Scientist: The target is a DUF2267 domain-containing protein from Corynebacterium, possibly just one domain of it. Its site is mostly helical, with a hydrophobic surface bordered by charged residues. The binder is a 63-residue minibinder with three helices.

Target sequence: MANLSQLLEQPTRDAVVADLAAFAEDTIASQSGLTGMALKGTVAAAKKVDGAVVAKGIGKLLPDILGDLQPYWQDFEASGQTDFGAFLQPRAQDVTDSIMAVADRNAESINVAALSKAYSSLRGKAAKFVTPVVPELGRIIAAHM

Starting binder: MGYFILIIILLFLSENYKPSKKFDRKLEKLEEILAAADDENEEETMKKAAKEIKEMAEIVASN

Co-folded model of the target and the binder:
């Protein structure tokens, strides 16, 4: 039985993080209209502070995300299915809840009340936009197993 | 995905630089935008939030 934690070993960890970062940026790049342009501009501005901002953010969350996905991976292997993304699709809300809980745990380190409040507001809006991407998240992870 | 990438950027900004008065004003504006949001204005809300966070990142980058 394979453990998703093997993806945390280098060089695999960097490859997983890179694929997830590219997916996140491609997803916002495909968003139409002024909203897509605003999101791209925000990512670009953040990259002026640190070119690896998206990758570092994902890398920080990755250990806990993989830990939370481990039971789903075990059930998937036991199921005999071959597409982890398709396996996750009917479970996407539960997976989203786990991803948001990981983000919440990371936000506990925010020491500035105004930033913590802004996080909570964004968090309240983010979950429904994560659910549709859960299958592709699963496929990216599975591709490295 | 839009809001989630904004969260990643916000967490990054919170760990790398201390807020200034200018940064704090953008935070207040961001919270006002998010507090006034409803389901009918989701795209406009995301756009406005992204622009405020962009300006926050620009303030940090100029330091």
């Amino acid at each position: 039985m394979a453990n998703l934690s093997q993806l945390l070993e280098q060089p695999t960890r960097d490859a997983v993080v890179a694929d997830l970062a590219a997916f996140a940026e491609d997803t916002i790049a495909s968003q139409s209209g002024l909203t897509g342009m605003a999101l791209k501009g925000t990512v670009a501005a953040a990259k002026k502070v640190d070119g690896a901002v998206v990758a570092k953010g994902i890398g920080k969350l990755l250990p806990d995300i993989l830990g939370d996905l481990q039971p789903y991976w075990q059930d998937f292997e036991a199921s005999g299915q071959t597409d982890f993304g398709a396996f996750l699709q009917p479970r996407a809300q539960d997976v989203t809840d786990s991803i948001m809980a990981v983000a919440d745990r990371n936000a506990e380190s925010i020491n500035v009340a105004a930033l913590s409040k802004a996080y909570s507001s964004l968090r309240g809006k983010a979950a429904k936009f994560v659910t549709p991407v859960v299958p592709e998240l699963g496929r990216i992870i599975a591709a490295h197993m | 995905m839009g809001y989630f990438i904004l969260i990643i950027i916000l967490l990054f900004l919170s760990e790398n630089y201390k807020p200034s008065k200018k940064f704090d004003r953008k935070l207040e504006k961001l919270e006002e935008i998010l507090a006034a949001a409803d389901d009918e204005n989701e795209e406009e809300t995301m756009k406005k939030a992204a622009k405020e966070i962009k300006e926050m990142a620009e303030i940090v980058a100029s330091n």

Colleague: All the structures and binding outcomes here are computed, not measured. Each trial is compared with the reference, meaning the best design so far.

Scientist: Would the binder be predicted to bind better or worse after Ile8Lys and Leu34Ser?

Colleague: Far worse. Binder Leu34 originally rests against target Ser121, Leu122 and Lys125, while Ile8 only grazes the stretch from target Val53 to Ile58. The variant has no reliable pose. Losing hydrophobic cover or burying a charge could each be responsible.

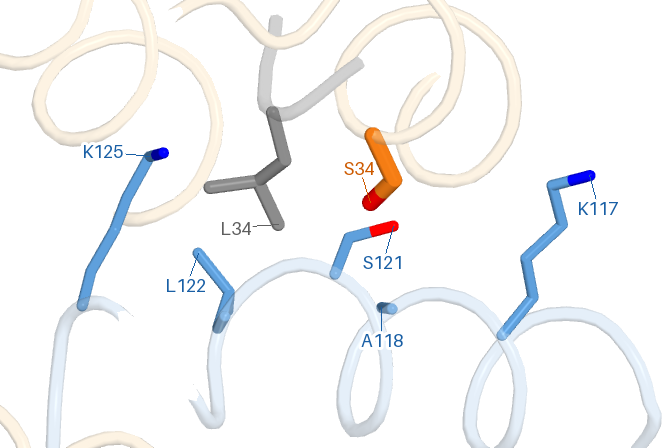
Leu34Ser near target Ser121, Leu122 and Lys125, with the old side chain gray, the new one orange and target residues blue. Dashes in these pictures mark polar contacts in a single prediction; only those that persist from model to model count as bonds in the text.

Scientist: Do Ser14Trp and Ala50His improve predicted binding?

Colleague: No, it falls sharply. In the first helix, Trp14 lies against target Val112 and Leu115, where serine made little contact. In the third, His50 keeps alanine's contacts with target Ala38, Leu39 and Thr42, adding a hydrogen bond to Thr42. However, binder Met1 loses its backbone hydrogen bond to target Phe129, so the added bulk may disturb the fit.

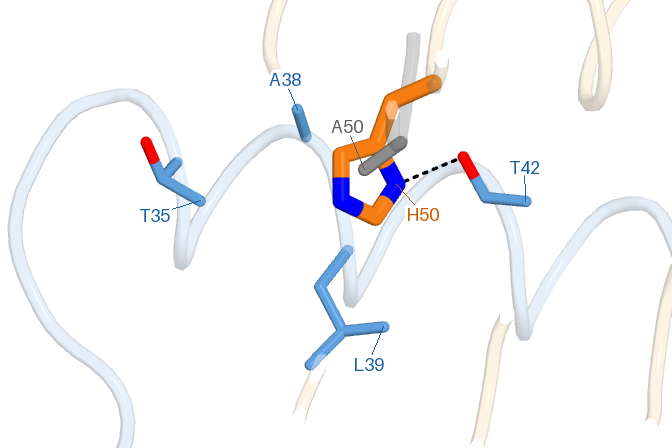
Ala50His beside target Ala38, Leu39 and Thr42.

Scientist: For predicted binding, is Ala50Glu alone an upgrade or a downgrade?

Colleague: A large downgrade. Glutamate keeps the same neighbors, but binder Ile5 loses target Val43 and Val54. I infer that this snug, largely nonpolar spot has little room for anything beyond alanine's methyl group.

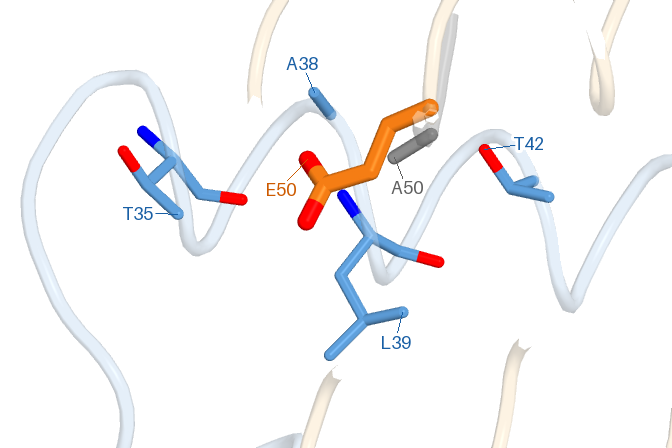
Ala50Glu beside target Ala38, Leu39 and Thr42.

Scientist: Would predicted binding be better or worse after Tyr3Phe?

Colleague: Neither, it should be similar. Both rings sit against target Leu122, Lys125, Ala126 and Phe129, suggesting that tyrosine's hydroxyl adds little. The starting design remains the reference.

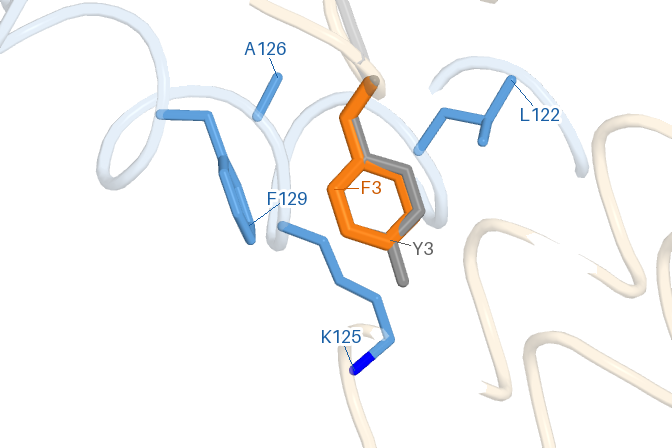
Tyr3Phe among target Leu122, Lys125, Ala126 and Phe129.

Scientist: Quick question: does Phe12Lys help the binder hold the target?

Colleague: Yes, predicted binding goes up. Like phenylalanine, lysine lies along target Val49, Asp50 and Val53, but it also forms a salt bridge with Asp50. Its carbon chain probably preserves the packing while its tip pairs with the acid. This becomes the reference.

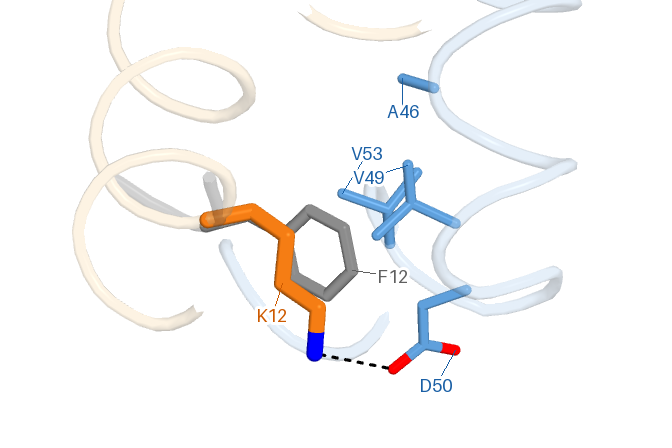
Phe12Lys beside target Val49, Asp50 and Val53.

Scientist: Is the variant with Leu6Phe and Lys54Arg an upgrade or a downgrade?

Colleague: Neither, a sideways move in the predictions. Phe6 extends leucine's contact with target Leu39 to Thr42 and Leu122, and Arg54 adds target Ala45 to Gly41 and Thr42. Binder Ile5 and Ile9 both lose target Val43, which may offset those gains.

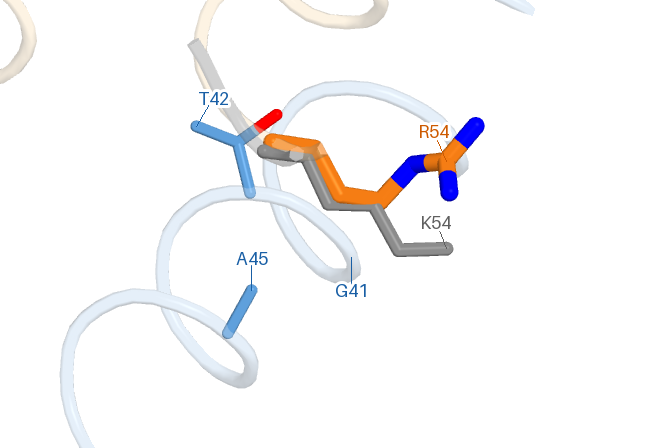
Lys54Arg near target Gly41, Thr42 and Ala45.

Scientist: Would the binder do better or worse after Ala50Ile and Met56Asp?

Colleague: Far worse, the predictions say. No dependable pose emerges, so the new contacts are unknown. Binder Met56 only brushed target Leu115, whereas Ala50 sat against target Ala38 and Leu39. Crowding at position 50 is plausible again, though aspartate could also destabilize the third helix.

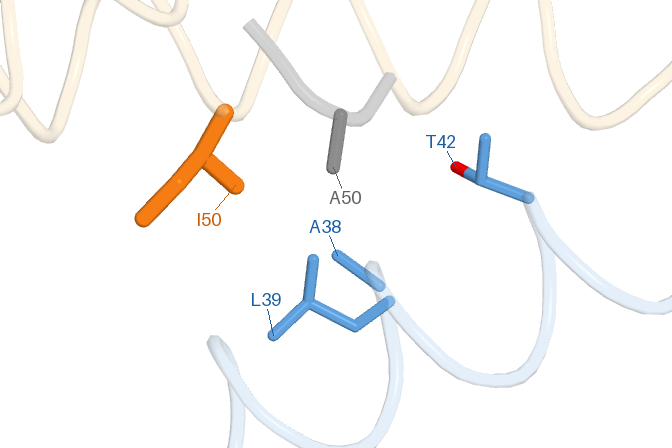
Ala50Ile overlaid on the earlier design's pose, near target Ala38, Leu39 and Thr42.

Scientist: Do Glu31Val and Glu42Asn raise predicted affinity?

Colleague: No, it stays about the same. In the second helix, Val31 touches target Ala114 and Ala118 as well as glutamate's neighbor Lys117. Asn42 keeps the contact with target Phe129. The broader packing brings no net benefit, perhaps because binder Ile5 loses target Val43 and Val54.

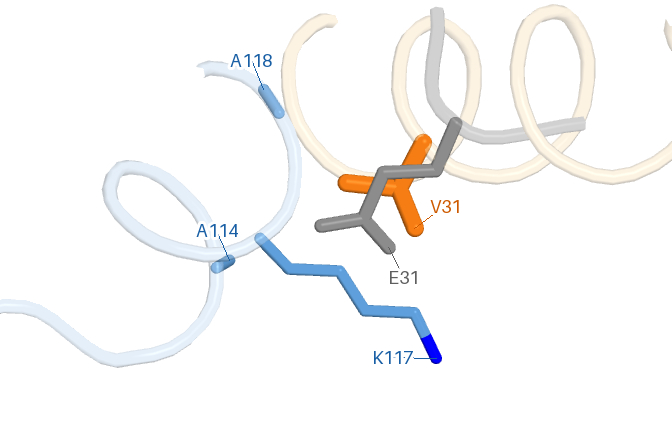
Glu31Val near target Ala114, Lys117 and Ala118.

Scientist: Are Glu58Arg and Ala61Ile, near the binder's end, an upgrade or a downgrade?

Colleague: A predicted downgrade. Glu58 skimmed target Ala45, and arginine finds no lasting partner. Ile61 keeps target Lys48 and gains Val49, while binder Lys12 loses Val49. Isoleucine may be competing with that lysine, but the two replacements can't be separated.

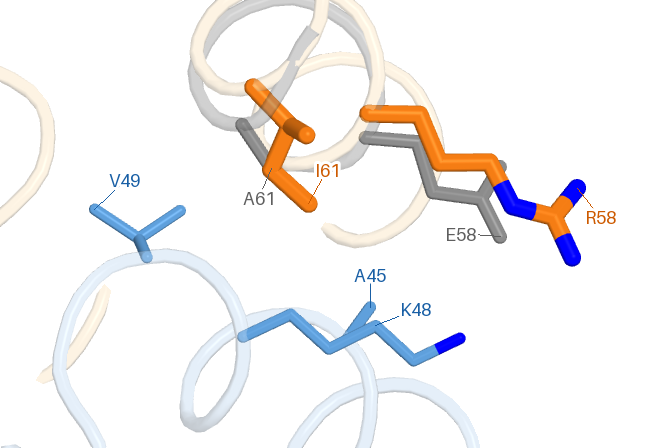
Ala61Ile and Glu58Arg near target Ala45, Lys48 and Val49.

Scientist: Would the binder be expected to bind better or worse after Lys12Arg?

Colleague: Worse, apparently. Arginine leaves target Val49 and the salt bridge with Asp50, lying instead against Val53, Lys56 and Gly57. That puts its positive charge near Lys56's, so where the charge lands seems to matter as much as its sign.

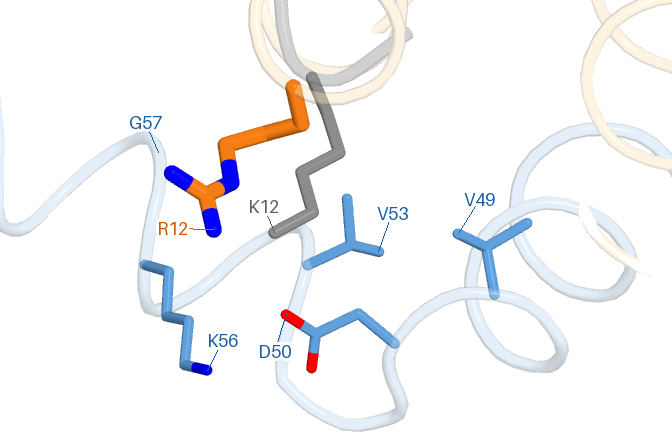
Lys12Arg among target Asp50, Val53, Lys56 and Gly57.

Scientist: Does Glu43Asp make the binder bind better?

Colleague: No, predicted binding stays about the same. The shorter acid keeps the hydrogen bonding to target Thr35 and now also nestles against it. Binder Asp39 loses its salt bridge with target Lys128, at no evident net cost.

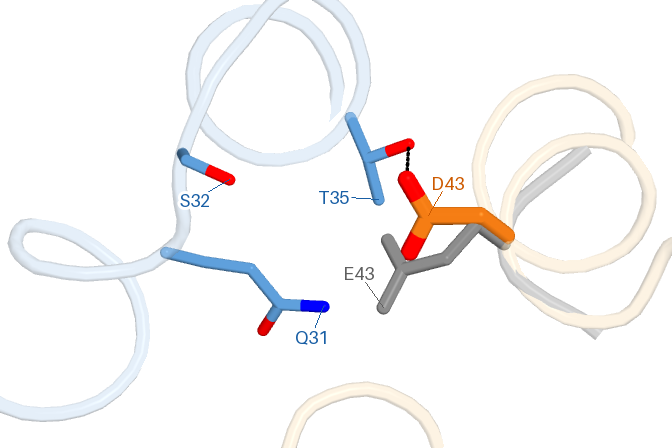
Glu43Asp near target Gln31, Ser32 and Thr35.

Scientist: In the first helix, is Ile7Asn an upgrade or a downgrade?

Colleague: Neither, as modelled. Asparagine retains target Tyr119 and Leu122 but loses Arg123, and binder Met1 loses its backbone bond to target Phe129. New contacts from binder Leu6, Leu10 and Ser14 may compensate for a polar residue in this hydrophobic setting.

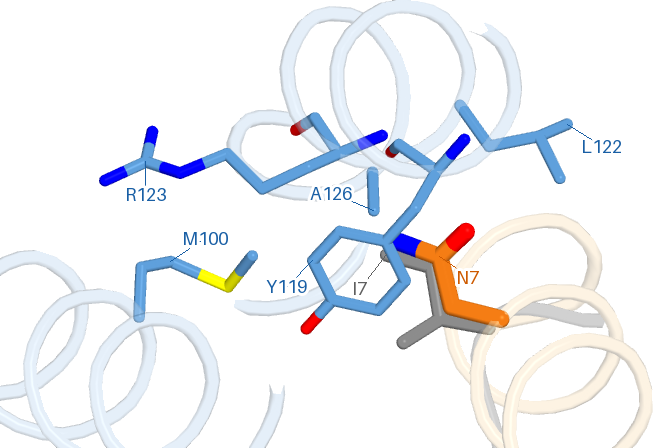
Ile7Asn near target Tyr119, Leu122 and Arg123.

Scientist: Would binding be better or worse after Leu10Met and Asp39Asn?

Colleague: Neither, it is predicted to be similar. Met10 keeps only target Leu122, giving up Ala118 and Tyr119. In a binder loop, neutral Asn39 forfeits the salt bridge with target Lys128. The contacts don't explain why these losses are tolerated.

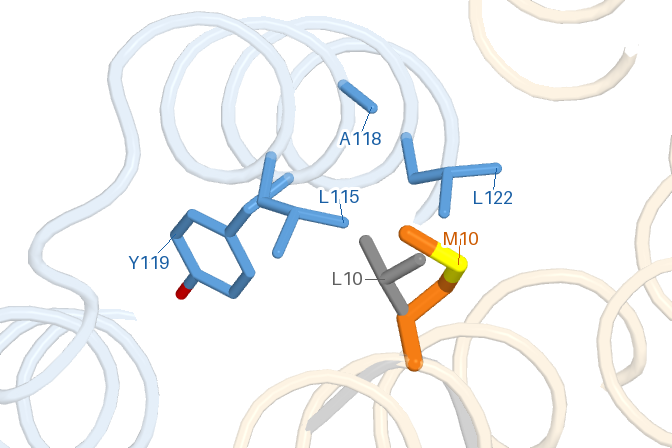
Leu10Met near target Ala118, Tyr119 and Leu122.

Scientist: Quick question: does Lys47Arg strengthen predicted binding?

Colleague: No, it barely changes. Both side chains lie against target Leu34 and Thr35 without a salt bridge, so either long, positive residue seems to serve.

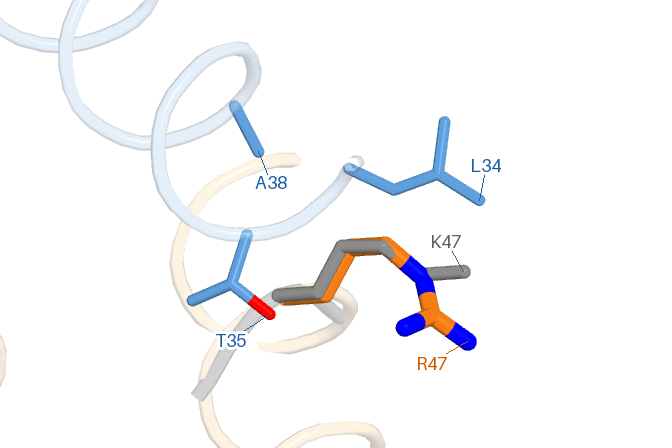
Lys47Arg beside target Leu34, Thr35 and Ala38.

Scientist: Is the Ile53Tyr variant an upgrade or a downgrade?

Colleague: A large predicted downgrade. Tyrosine still touches target Thr42, as isoleucine did, but binder Tyr3 loses target Leu122, and Ile5 loses target Val43 and Val54. The ring may shift the neighboring first helix, although Ile5 loses the same contacts in harmless trials too.

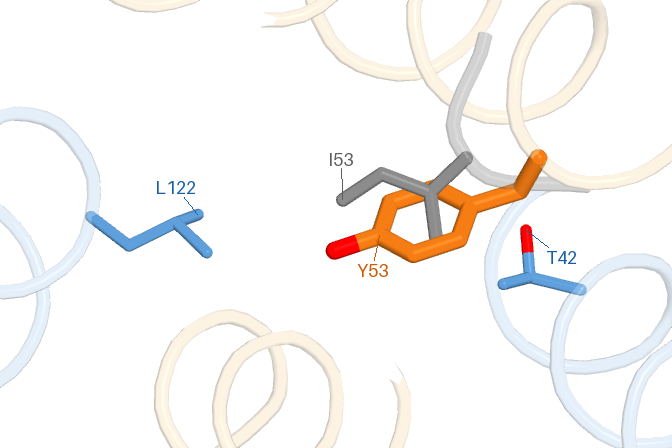
Ile53Tyr with target Thr42 and Leu122.

Scientist: Would the binder bind better or worse after Leu11Phe and Glu31Asn?

Colleague: Better, by prediction. Phe11 keeps leucine's contacts with target Ala107 and Ile110 and also reaches Asn106 and Tyr119. Where Glu31 simply leaned on target Lys117, Asn31 also touches Ala118 and hydrogen-bonds to the backbone of Ala114 and Ala118. Fuller packing, those bonds or both could explain the gain. Both replacements join Lys12 in the new reference.

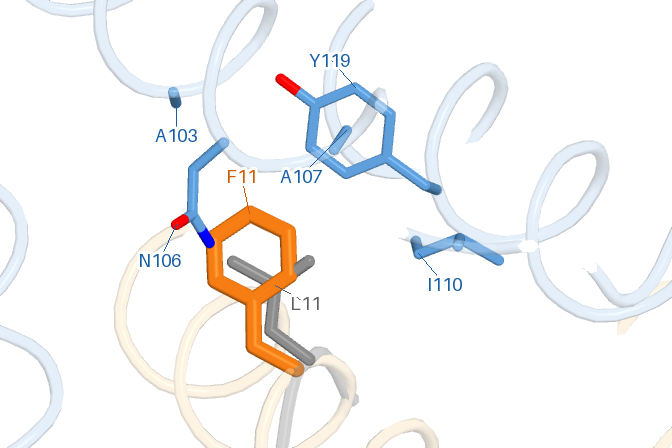
Leu11Phe among target Asn106, Ala107, Ile110 and Tyr119.

Scientist: Do Ile7Val and Ile8Ala improve predicted binding?

Colleague: No, it gets far worse. Val7 keeps target Tyr119 and Leu122 but loses Arg123, Ala8 loses Gly57, and binder Phe11 slips off target Tyr119. Since asparagine was tolerated at position 7 in an earlier design, I suspect position 8, though no trial isolates it.

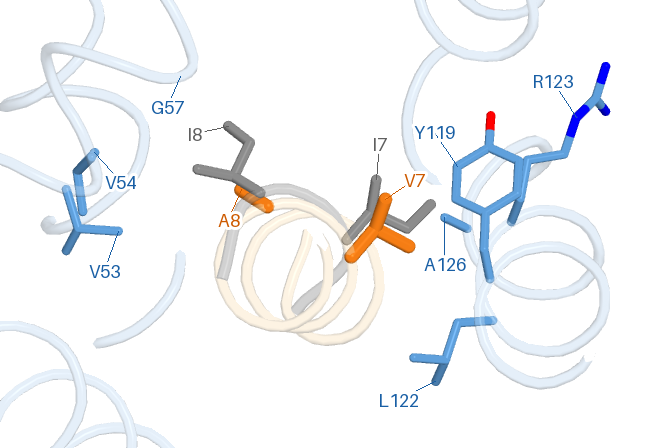
Ile7Val and Ile8Ala near target Gly57, Tyr119, Leu122 and Arg123.

Scientist: For binding, is Lys54Leu an upgrade or a downgrade?

Colleague: Neither, a predicted sideways move. Leucine keeps target Gly41 and Thr42 and adds Ala45, while binder Glu58 gains a salt bridge with target Lys48. With lysine, arginine and leucine all tolerated, position 54 appears not to depend on charge.

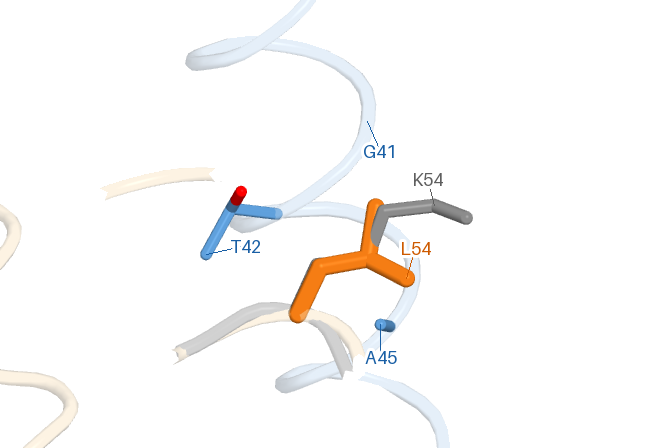
Lys54Leu near target Gly41, Thr42 and Ala45.

Scientist: Would the binder fare better or worse after Lys12His and Ala50Phe?

Colleague: Far worse, as computed. His12 stays against target Val49, Asp50 and Val53 but lacks the salt bridge. Phe50 adds target Thr35 to alanine's contacts, while binder Tyr3 and Ile5 lose packing. The missing charge and crowding at position 50 could both contribute.

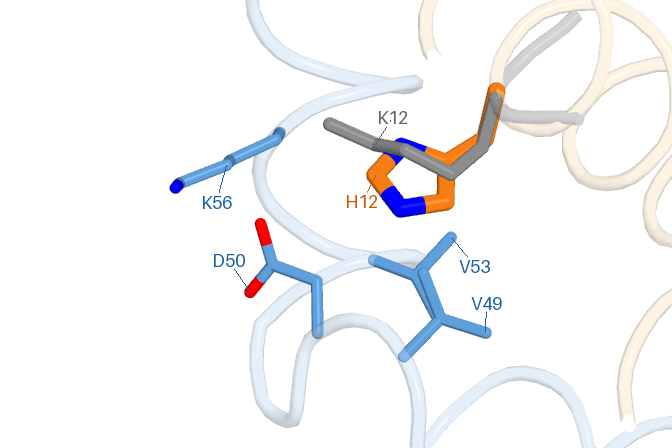
Lys12His beside target Val49, Asp50 and Val53.

Scientist: Which design comes out best overall?

Colleague: The one carrying Leu11Phe, Phe12Lys and Glu31Asn. It is predicted to bind far better than the start, with a confidently modelled interface.

Final binder: MGYFILIIILFKLSENYKPSKKFDRKLEKLNEILAAADDENEEETMKKAAKEIKEMAEIVASN

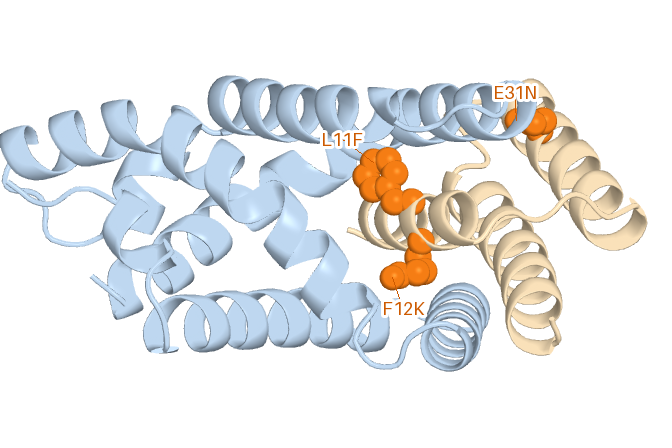
The final complex, with the target pale blue, the binder pale orange and side chains that differ from the start as orange spheres.

Scientist: So what does this target want from a binder?

Colleague: The predictions favor a largely hydrophobic first helix, with an aromatic ring at position 3 against target Phe129, and Phe4, Ile5, Ile9 and Leu10 covering the nonpolar surface. They favor lysine at 12, paired with target Asp50. Phenylalanine at 11 and a backbone-bonding asparagine at 31 are favored together. On the third helix, they favor a small alanine at 50 and a compact isoleucine at 53, both against target Thr42. Positions 43, 47 and 54 allow some variation.

They argue against arginine at 12, tyrosine at 53 and larger residues at 50, although only glutamate is tried alone there. Ile8 and Leu34 look worth keeping, on evidence from paired replacements only. Extra contacts don't by themselves improve predicted binding, and the fit of the neighboring helices seems to matter as well.